Engineer: The target is peptidyl-prolyl cis-trans isomerase-like 1: MSEREEVILDTSMGSIHIELYWDHAPRTCKNFYELAKRGYYDGVSFHRIIADFMIQGGDPTGTGRGGTSIYGERFADEINPGLQHTGAGILSMANAGPNTNGSQFFITLAPTPWLDGKHTIFGRVSDGMNVVKRMGLVKTDANDRLFIVQKILYALNAVDLNKEL

The starting nanobody, numbered sequentially along its chain, is: QVQLQESGGGLVQAGGSLRLSCAASGRTSSIEIMGWFRQAPGTEREFVAAIRTSDGTTYYADSVKGRFTISIDKAKNTVYLQMNSLKPEDTAVYYCAADEVGDFISPDTYWGQGTQVTVSS

Predicted complex (target, then binder):
Amino acid sequence: MSEREEVILDTSMGSIHIELYWDHAPRTCKNFYELAKRGYYDGVSFHRIIADFMIQGGDPTGTGRGGTSIYGERFADEINPGLQHTGAGILSMANAGPNTNGSQFFITLAPTPWLDGKHTIFGRVSDGMNVVKRMGLVKTDANDRLFIVQKILYALNAVDLNKEL
Amino acid sequence: QVQLQESGGGLVQAGGSLRLSCAASGRTSSIEIMGWFRQAPGTEREFVAAIRTSDGTTYYADSVKGRFTISIDKAKNTVYLQMNSLKPEDTAVYYCAADEVGDFISPDTYWGQGTQVTVSS
Repeated sequence: MSEREEVILDTSMGSIHIELYWDHAPRTCKNFYELAKRGYYDGVSFHRIIADFMIQGGDPTGTGRGGTSIYGERFADEINPGLQHTGAGILSMANAGPNTNGSQFFITLAPTPWLDGKHTIFGRVSDGMNVVKRMGLVKTDANDRLFIVQKILYALNAVDLNKEL
Repeated sequence: QVQLQESGGGLVQAGGSLRLSCAASGRTSSIEIMGWFRQAPGTEREFVAAIRTSDGTTYYADSVKGRFTISIDKAKNTVYLQMNSLKPEDTAVYYCAADEVGDFISPDTYWGQGTQVTVSS
């Protein structure tokens, strides 16, 4: 555990610790890690929340159509047949079809097997699943811009956090 | 390019049944998955059930497993949700959804206007 790289998403509802699957999705993990390290995700909302399905974020525009990668606008999927969307807390890349990964990601709230083979799984929630569950239950009115939108306040590498504190 | 029209909602007593229909029209040959979502006042939209159009594989939220059944009539481009053993917590507007990518993650998911289901205790 101490030898694994983690990214901590400190959100408006608490901290989410993410274990990255470097061996299974190395390019996707590098993209996520580098974007987090650069502050690309800082201030970014979870713009789409669907109960019993997933929470989705990682789009600096907040529109669901934005975001880019460290490799350019889009990059290829890294589908590993040994990884499936079997339960809550799975970190996976959002896309608009094959090989359209940018910066957007989602965390599952339940098994979502129809996503298998279509989305790169690149990590899991290692701590803070209670935060993720609460985010999945946040009530938003039709005018959800009148209430605090759940946001990543900053993303930190767990190793860097220990040194800076 | 795809229009979805829901029907079959209404008021029903707890323990009762309803059957929702969703007729798809327009460019329907590109749809890879169809499903049902629901939204109660003051809550986020919730996944209920989905069906893959190519092979009929079905998926259900845990809260509705064993009570709800999704099915499709490909000739009519219509998906159904049979809702049995209804509970007051099933009260919501039920939305039909269709997706060409097959995942409901794409920002281009098609949504119907919704049909109200009210389950009285």

Analyst: Every structure and binding outcome here is predicted, not measured.

Engineer: The first trial makes Ile33→Arg/Phe104→Leu/Ile105→Ala/Asp108→Asn in the binder. What happens?

Analyst: On the target, these residues respectively touch Trp114, rest on Phe53, occupy a pocket (Phe53, Met54, Ala94, Phe106, His119) and form a salt bridge with Arg65. Predicted binding is much weaker, with no reliable pose. Lost hydrophobic packing and charge pairing may both contribute.

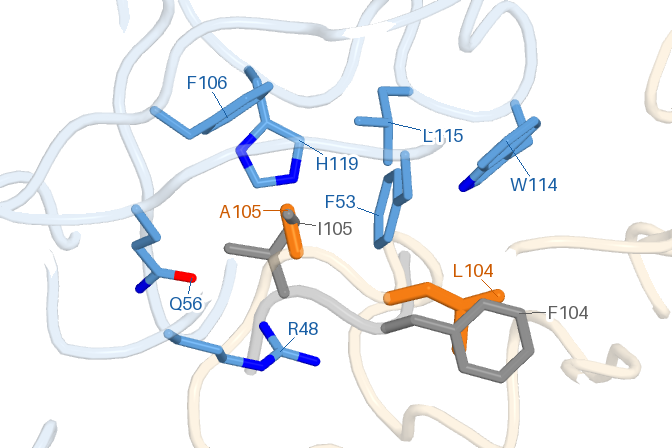
Binder Ile105→Ala/Phe104→Leu near target Arg48, Phe53 and Phe106, with old side chains gray, new ones orange and target residues blue. Only one of the repeated predictions is pictured each time, with dashes for its possible hydrogen bonds; only those that persist from model to model count as bonds in the text.

Engineer: What about Tyr59→Asn/Asp103→His/Phe104→Tyr/Pro107→Gln?

Analyst: Binder Tyr59 lies against target Pro113 and Trp114, while Asp103 hydrogen-bonds to target His119 and, through backbone, Trp114. The other two touch target Phe53 and Arg65. The mutations greatly weaken predicted binding and leave the pose uncertain, so no single culprit emerges.

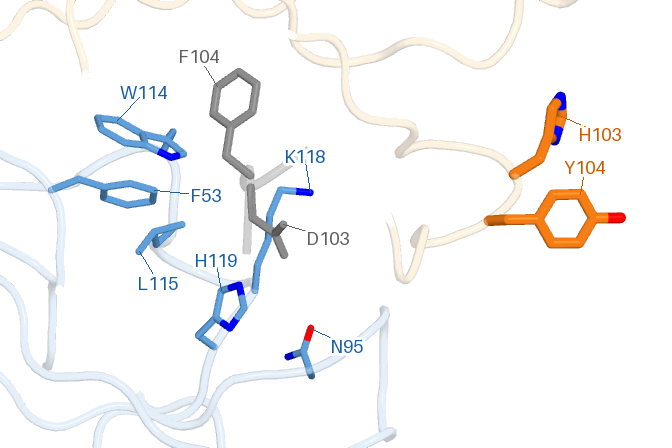
Binder Phe104→Tyr/Asp103→His, overlaid on the parent's pose, near target Phe53, Trp114 and His119.

Engineer: And Ser29→Asp, in the binder's CDR1?

Analyst: The serine has no consistent target contact. Predicted binding is essentially unchanged, and the parent stays. Aspartate finds no steady partner either, which probably explains why.

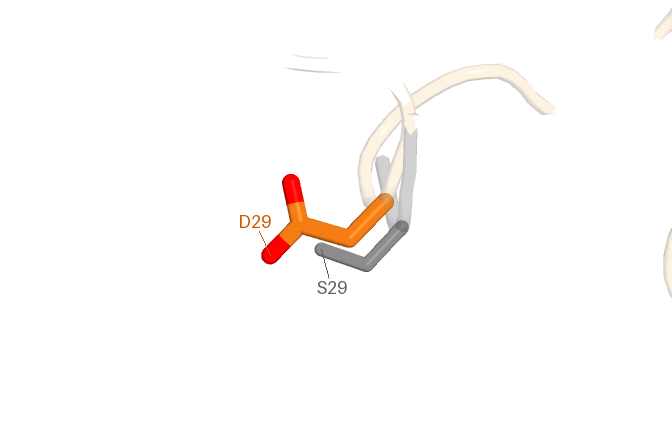
Binder Ser29→Asp, with no target residue close enough to draw.

Engineer: How does Ile33→Met/Tyr59→Trp/Asp103→Pro/Pro107→Leu fare?

Analyst: The first three all contact target Trp114, and the proline meets target Arg65. Modelled binding is far weaker, with no dependable pose. Disturbing several neighbours of that tryptophan could be responsible, as could relocating a rigid proline within CDR3.

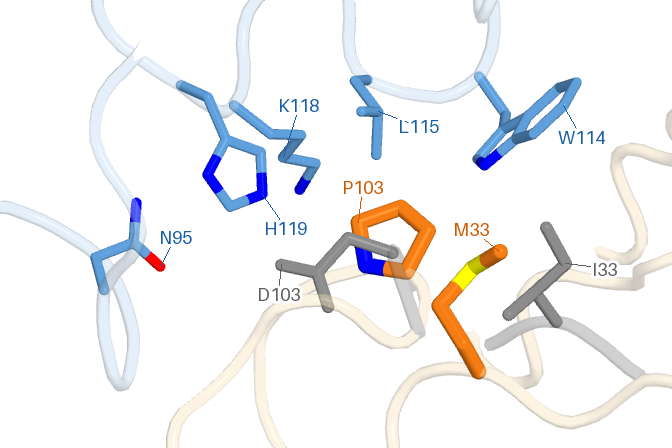
Binder Asp103→Pro/Ile33→Met beside target Trp114 and His119.

Engineer: What if those positions become Ile33→Leu/Tyr59→Arg/Asp103→Gly/Pro107→Ser?

Analyst: The same contacts around target Trp114, His119 and Arg65 are involved. Again predicted binding is much weaker, and the placement is unresolved. Adding glycine and removing proline might loosen CDR3, but the binder also loses an aromatic ring.

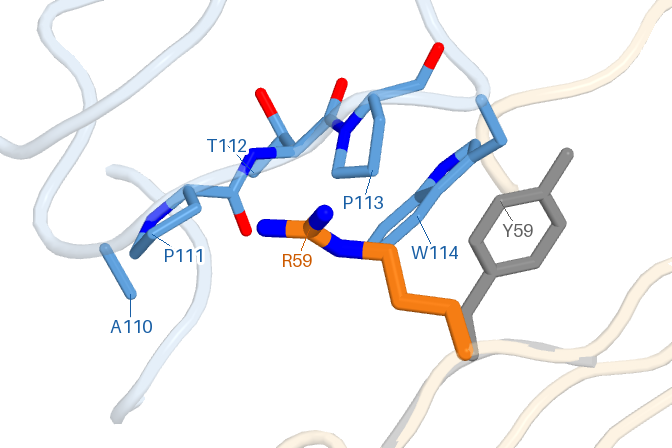
Binder Tyr59→Arg, overlaid on the parent's pose, near target Pro113 and Trp114.

Engineer: And Asp103→Glu/Ser106→Thr/Pro107→Asp/Asp108→Ser, all in CDR3?

Analyst: Binder Asp103 bonds to target His119, Ser106 grazes target Arg48 and Asn95, and the other two engage target Arg65. Expected binding weakens sharply. Without a trustworthy pose, the lost salt bridge is only one candidate explanation.

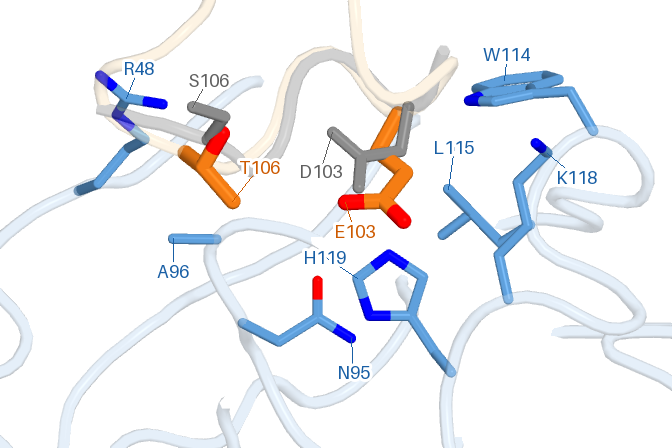
Binder Asp103→Glu/Ser106→Thr near target Arg48, Asn95 and His119.

Engineer: What does Tyr59→Val do alone?

Analyst: This CDR2 tyrosine covers target Pro113 and Trp114. Replacing it makes predicted binding far weaker and the pose unreliable. Valine is hydrophobic too, but probably cannot span those two rings as a broad aromatic side chain can.

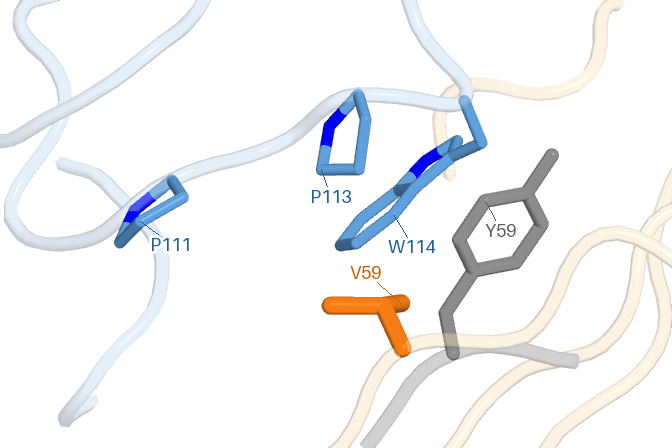
Binder Tyr59→Val beside target Pro111, Pro113 and Trp114.

Engineer: How about Val101→Glu?

Analyst: This CDR3 valine touches target Ala96 and Gly97 and makes a backbone hydrogen bond to target Lys118. Predicted binding is stronger, and this becomes the parent. Glutamate keeps the same contacts, so they don't explain the gain, though longer-range attraction to that lysine is possible.

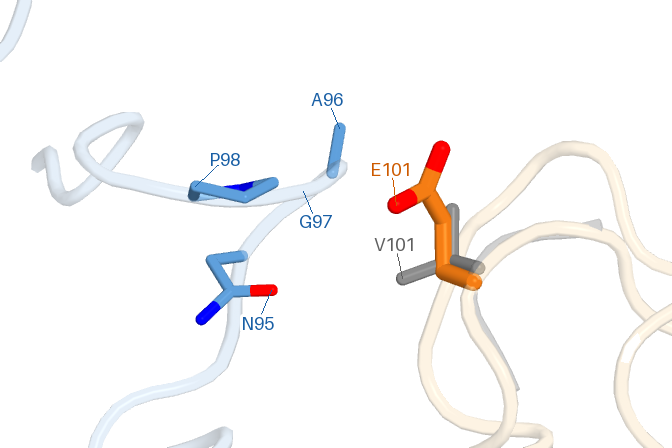
Binder Val101→Glu beside target Ala96 and Gly97.

Engineer: On that parent, what comes of Asp103→Met?

Analyst: The aspartate sits against target His119, hydrogen-bonding to it and to target Trp114. With methionine, computed binding is much weaker and no clear pose emerges. A longer, nonpolar side chain probably suits this polar spot poorly.

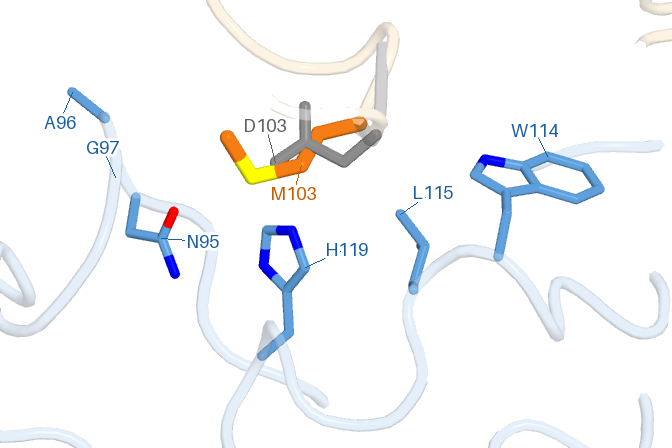
Binder Asp103→Met near target Asn95, Trp114 and His119.

Engineer: And Asp103→Thr/Ile105→Arg/Ser106→Asn/Pro107→Val?

Analyst: This stretch meets the target's His119 and hydrophobic pocket. In this parent, binder Pro107 touches target Ala96 and Arg65, with a backbone hydrogen bond to the latter. The prediction is far weaker binding, without a settled pose. Burying arginine's charge in the pocket is a plausible cause, but it is not isolated.

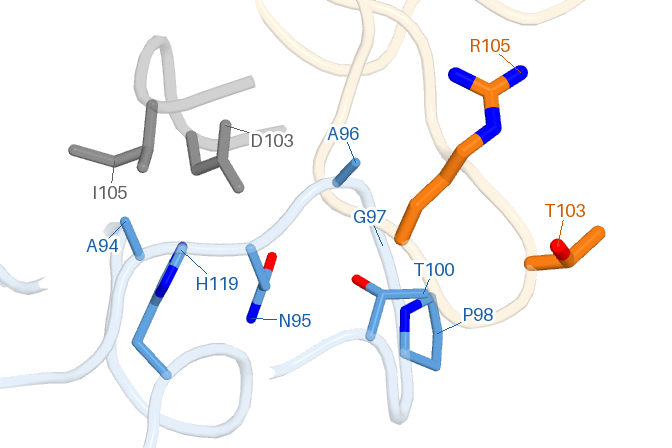
Binder Ile105→Arg/Asp103→Thr, overlaid on the parent's pose, near target Ala94, Asn95 and His119.

Engineer: What about Ile33→Val/Phe104→Tyr/Ile105→Leu/Asp108→Asn?

Analyst: These meet the target's Trp114, Phe53, pocket and Arg65, respectively. Although each mutation is conservative, predicted binding is much weaker and the pose uncertain. Exact shape may matter, or the lost negative charge, a change shared with the first trial.

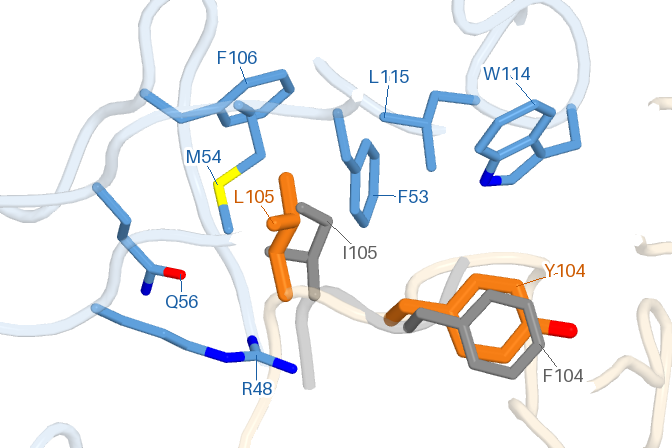
Binder Ile105→Leu/Phe104→Tyr near target Phe53, Met54 and Phe106.

Engineer: What happens with Tyr59→Arg by itself?

Analyst: The tyrosine still rests on target Pro113 and Trp114. Modelled binding becomes far weaker, with no credible placement. Together with the valine result, this suggests that neither length nor hydrophobicity alone replaces the ring.

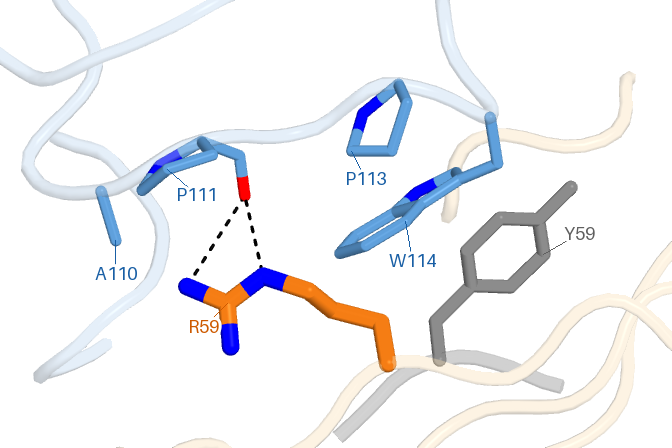
Binder Tyr59→Arg beside target Pro113 and Trp114.

Engineer: And Gly102→Arg?

Analyst: This CDR3 glycine only brushes target Trp114 and Lys118. Predicted binding is much weaker. The arginine presses against that lysine, bringing positive charges together, and binder Glu101 loses its backbone hydrogen bond there. Those costs apparently outweigh a new contact between binder Ile105 and target Leu115.

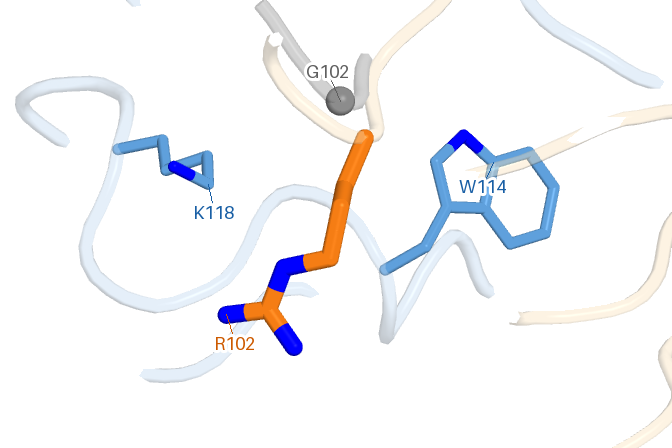
Binder Gly102→Arg beside target Trp114 and Lys118.

Engineer: How does Asp103→Tyr do?

Analyst: It replaces the aspartate bonded to target Trp114 and His119. Expected binding weakens greatly, leaving no reliable pose. As with methionine, too much bulk is a reasonable guess.

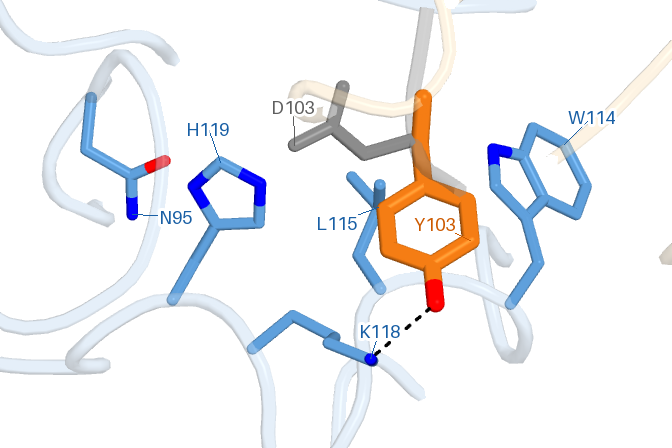
Binder Asp103→Tyr near target Trp114, Leu115 and His119.

Engineer: And the combination Gly102→Arg/Asp103→Tyr/Ser106→Asn/Pro107→Ser?

Analyst: The first pair lies by target Trp114, Lys118 and His119, the second by target Arg48 and Arg65. Binding is predicted to be far weaker, with the pose unresolved. The first two mutations each hurt alone, and the others evidently don't compensate.

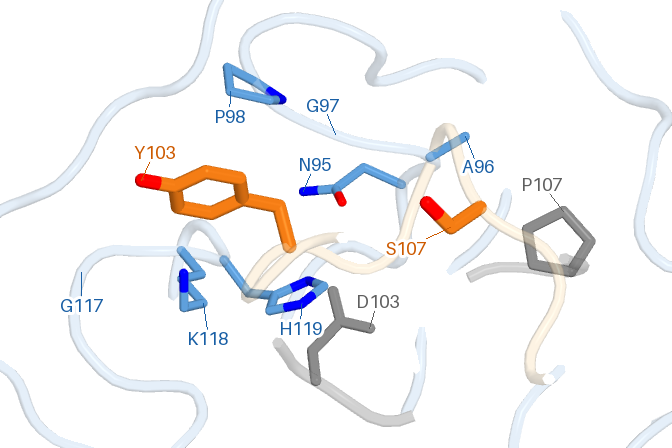
Binder Asp103→Tyr/Pro107→Ser, overlaid on the parent's pose, near target Ala96, Lys118 and His119.

Engineer: What about Ile33→Leu/Ser54→Glu/Asp103→Ser/Thr109→Val?

Analyst: Binder Ile33 touches target Trp114, and Asp103 bonds to target Trp114 and His119. Binder Ser54, in CDR2, has no steady partner, while Thr109 skims target Arg48. Predicted binding is stronger, and all four mutations enter the parent.

Leucine keeps the tryptophan contact, glutamate remains unpartnered, and valine still only skims the arginine. Serine loses the hydrogen bond to target His119 but stays against it and keeps the backbone bond to target Trp114. Binder Ile105 now reaches target Leu115, and binder Ser106 gains a backbone hydrogen bond to target Arg48. The smaller serine may let CDR3 settle closer, though no mutation can be credited individually.

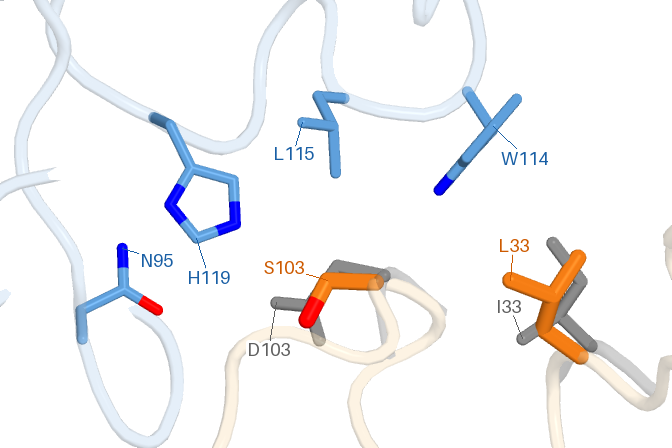
Binder Asp103→Ser/Ile33→Leu near target Trp114, Leu115 and His119.

Engineer: From there, what does Ser103→Ile/Ile105→Leu/Ser106→Asn/Asp108→Ser do?

Analyst: These residues engage the target's His119, pocket, Arg48 and Arg65, respectively. Computed binding is much weaker, with no dependable pose. Added bulk, altered pocket fit and the missing salt bridge could each contribute.

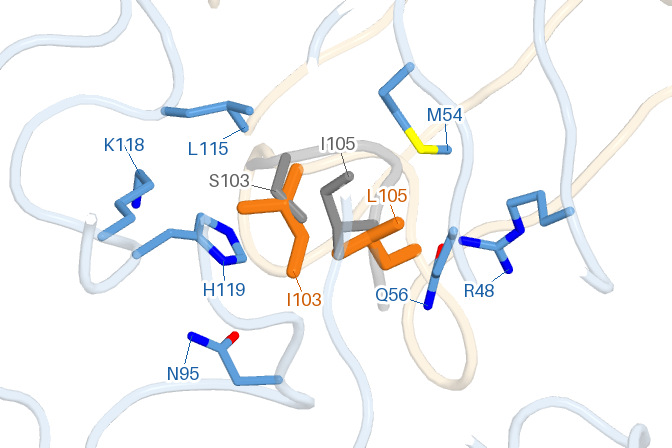
Binder Ile105→Leu/Ser103→Ile, overlaid on the parent's pose, near target Arg48, Met54 and His119.

Engineer: Which design is best overall?

Analyst: The one carrying Ile33→Leu/Ser54→Glu/Val101→Glu/Asp103→Ser/Thr109→Val. Its predicted binding is much stronger than the starting design's, and its interface is modelled with confidence. Its sequence is: QVQLQESGGGLVQAGGSLRLSCAASGRTSSIELMGWFRQAPGTEREFVAAIRTEDGTTYYADSVKGRFTISIDKAKNTVYLQMNSLKPEDTAVYYCAADEEGSFISPDVYWGQGTQVTVSS

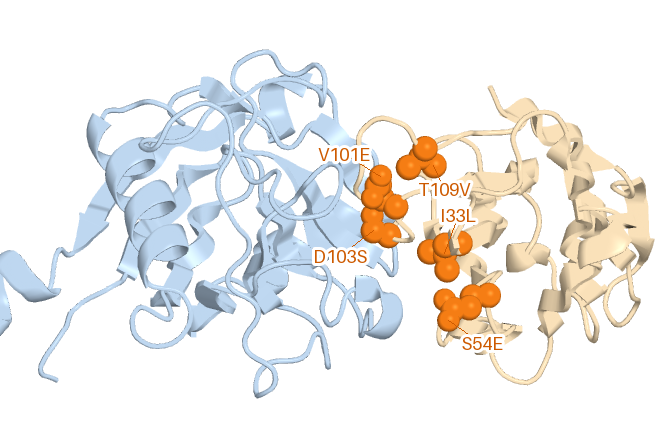
The whole final complex, with the target pale blue, the binder pale orange and side chains that differ from the start as orange spheres.

Engineer: So what does this target want from a binder?

Analyst: The predictions favor a CDR3 with hydrophobic Ile105 in the pocket, aromatic Phe104 on target Phe53, and backbone hydrogen bonds from positions 104 to 106 to target Arg48. Binder Pro107 and acidic Asp108 hold target Arg65. These positions change only in groups, so their individual requirements remain inferences.

Single mutations give firmer support for aromatic Tyr59 and acidic Glu101 in the binder. Its position 103 appears to suit compact, polar aspartate or serine, and position 33 an aliphatic leucine or isoleucine against target Trp114.

Other modelled contacts are never varied. Binder Glu32 and Glu44 form salt bridges with target Lys118 and Arg145, respectively, and framework Arg45 and Phe47 pair their backbones with target Ala51.

In the binder, the predictions argue against losing the ring at 59, adding bulk at 103, or placing arginine at 102 beside target Lys118. More tentatively, they also disfavor replacing Ile105 or removing the charge of Asp108.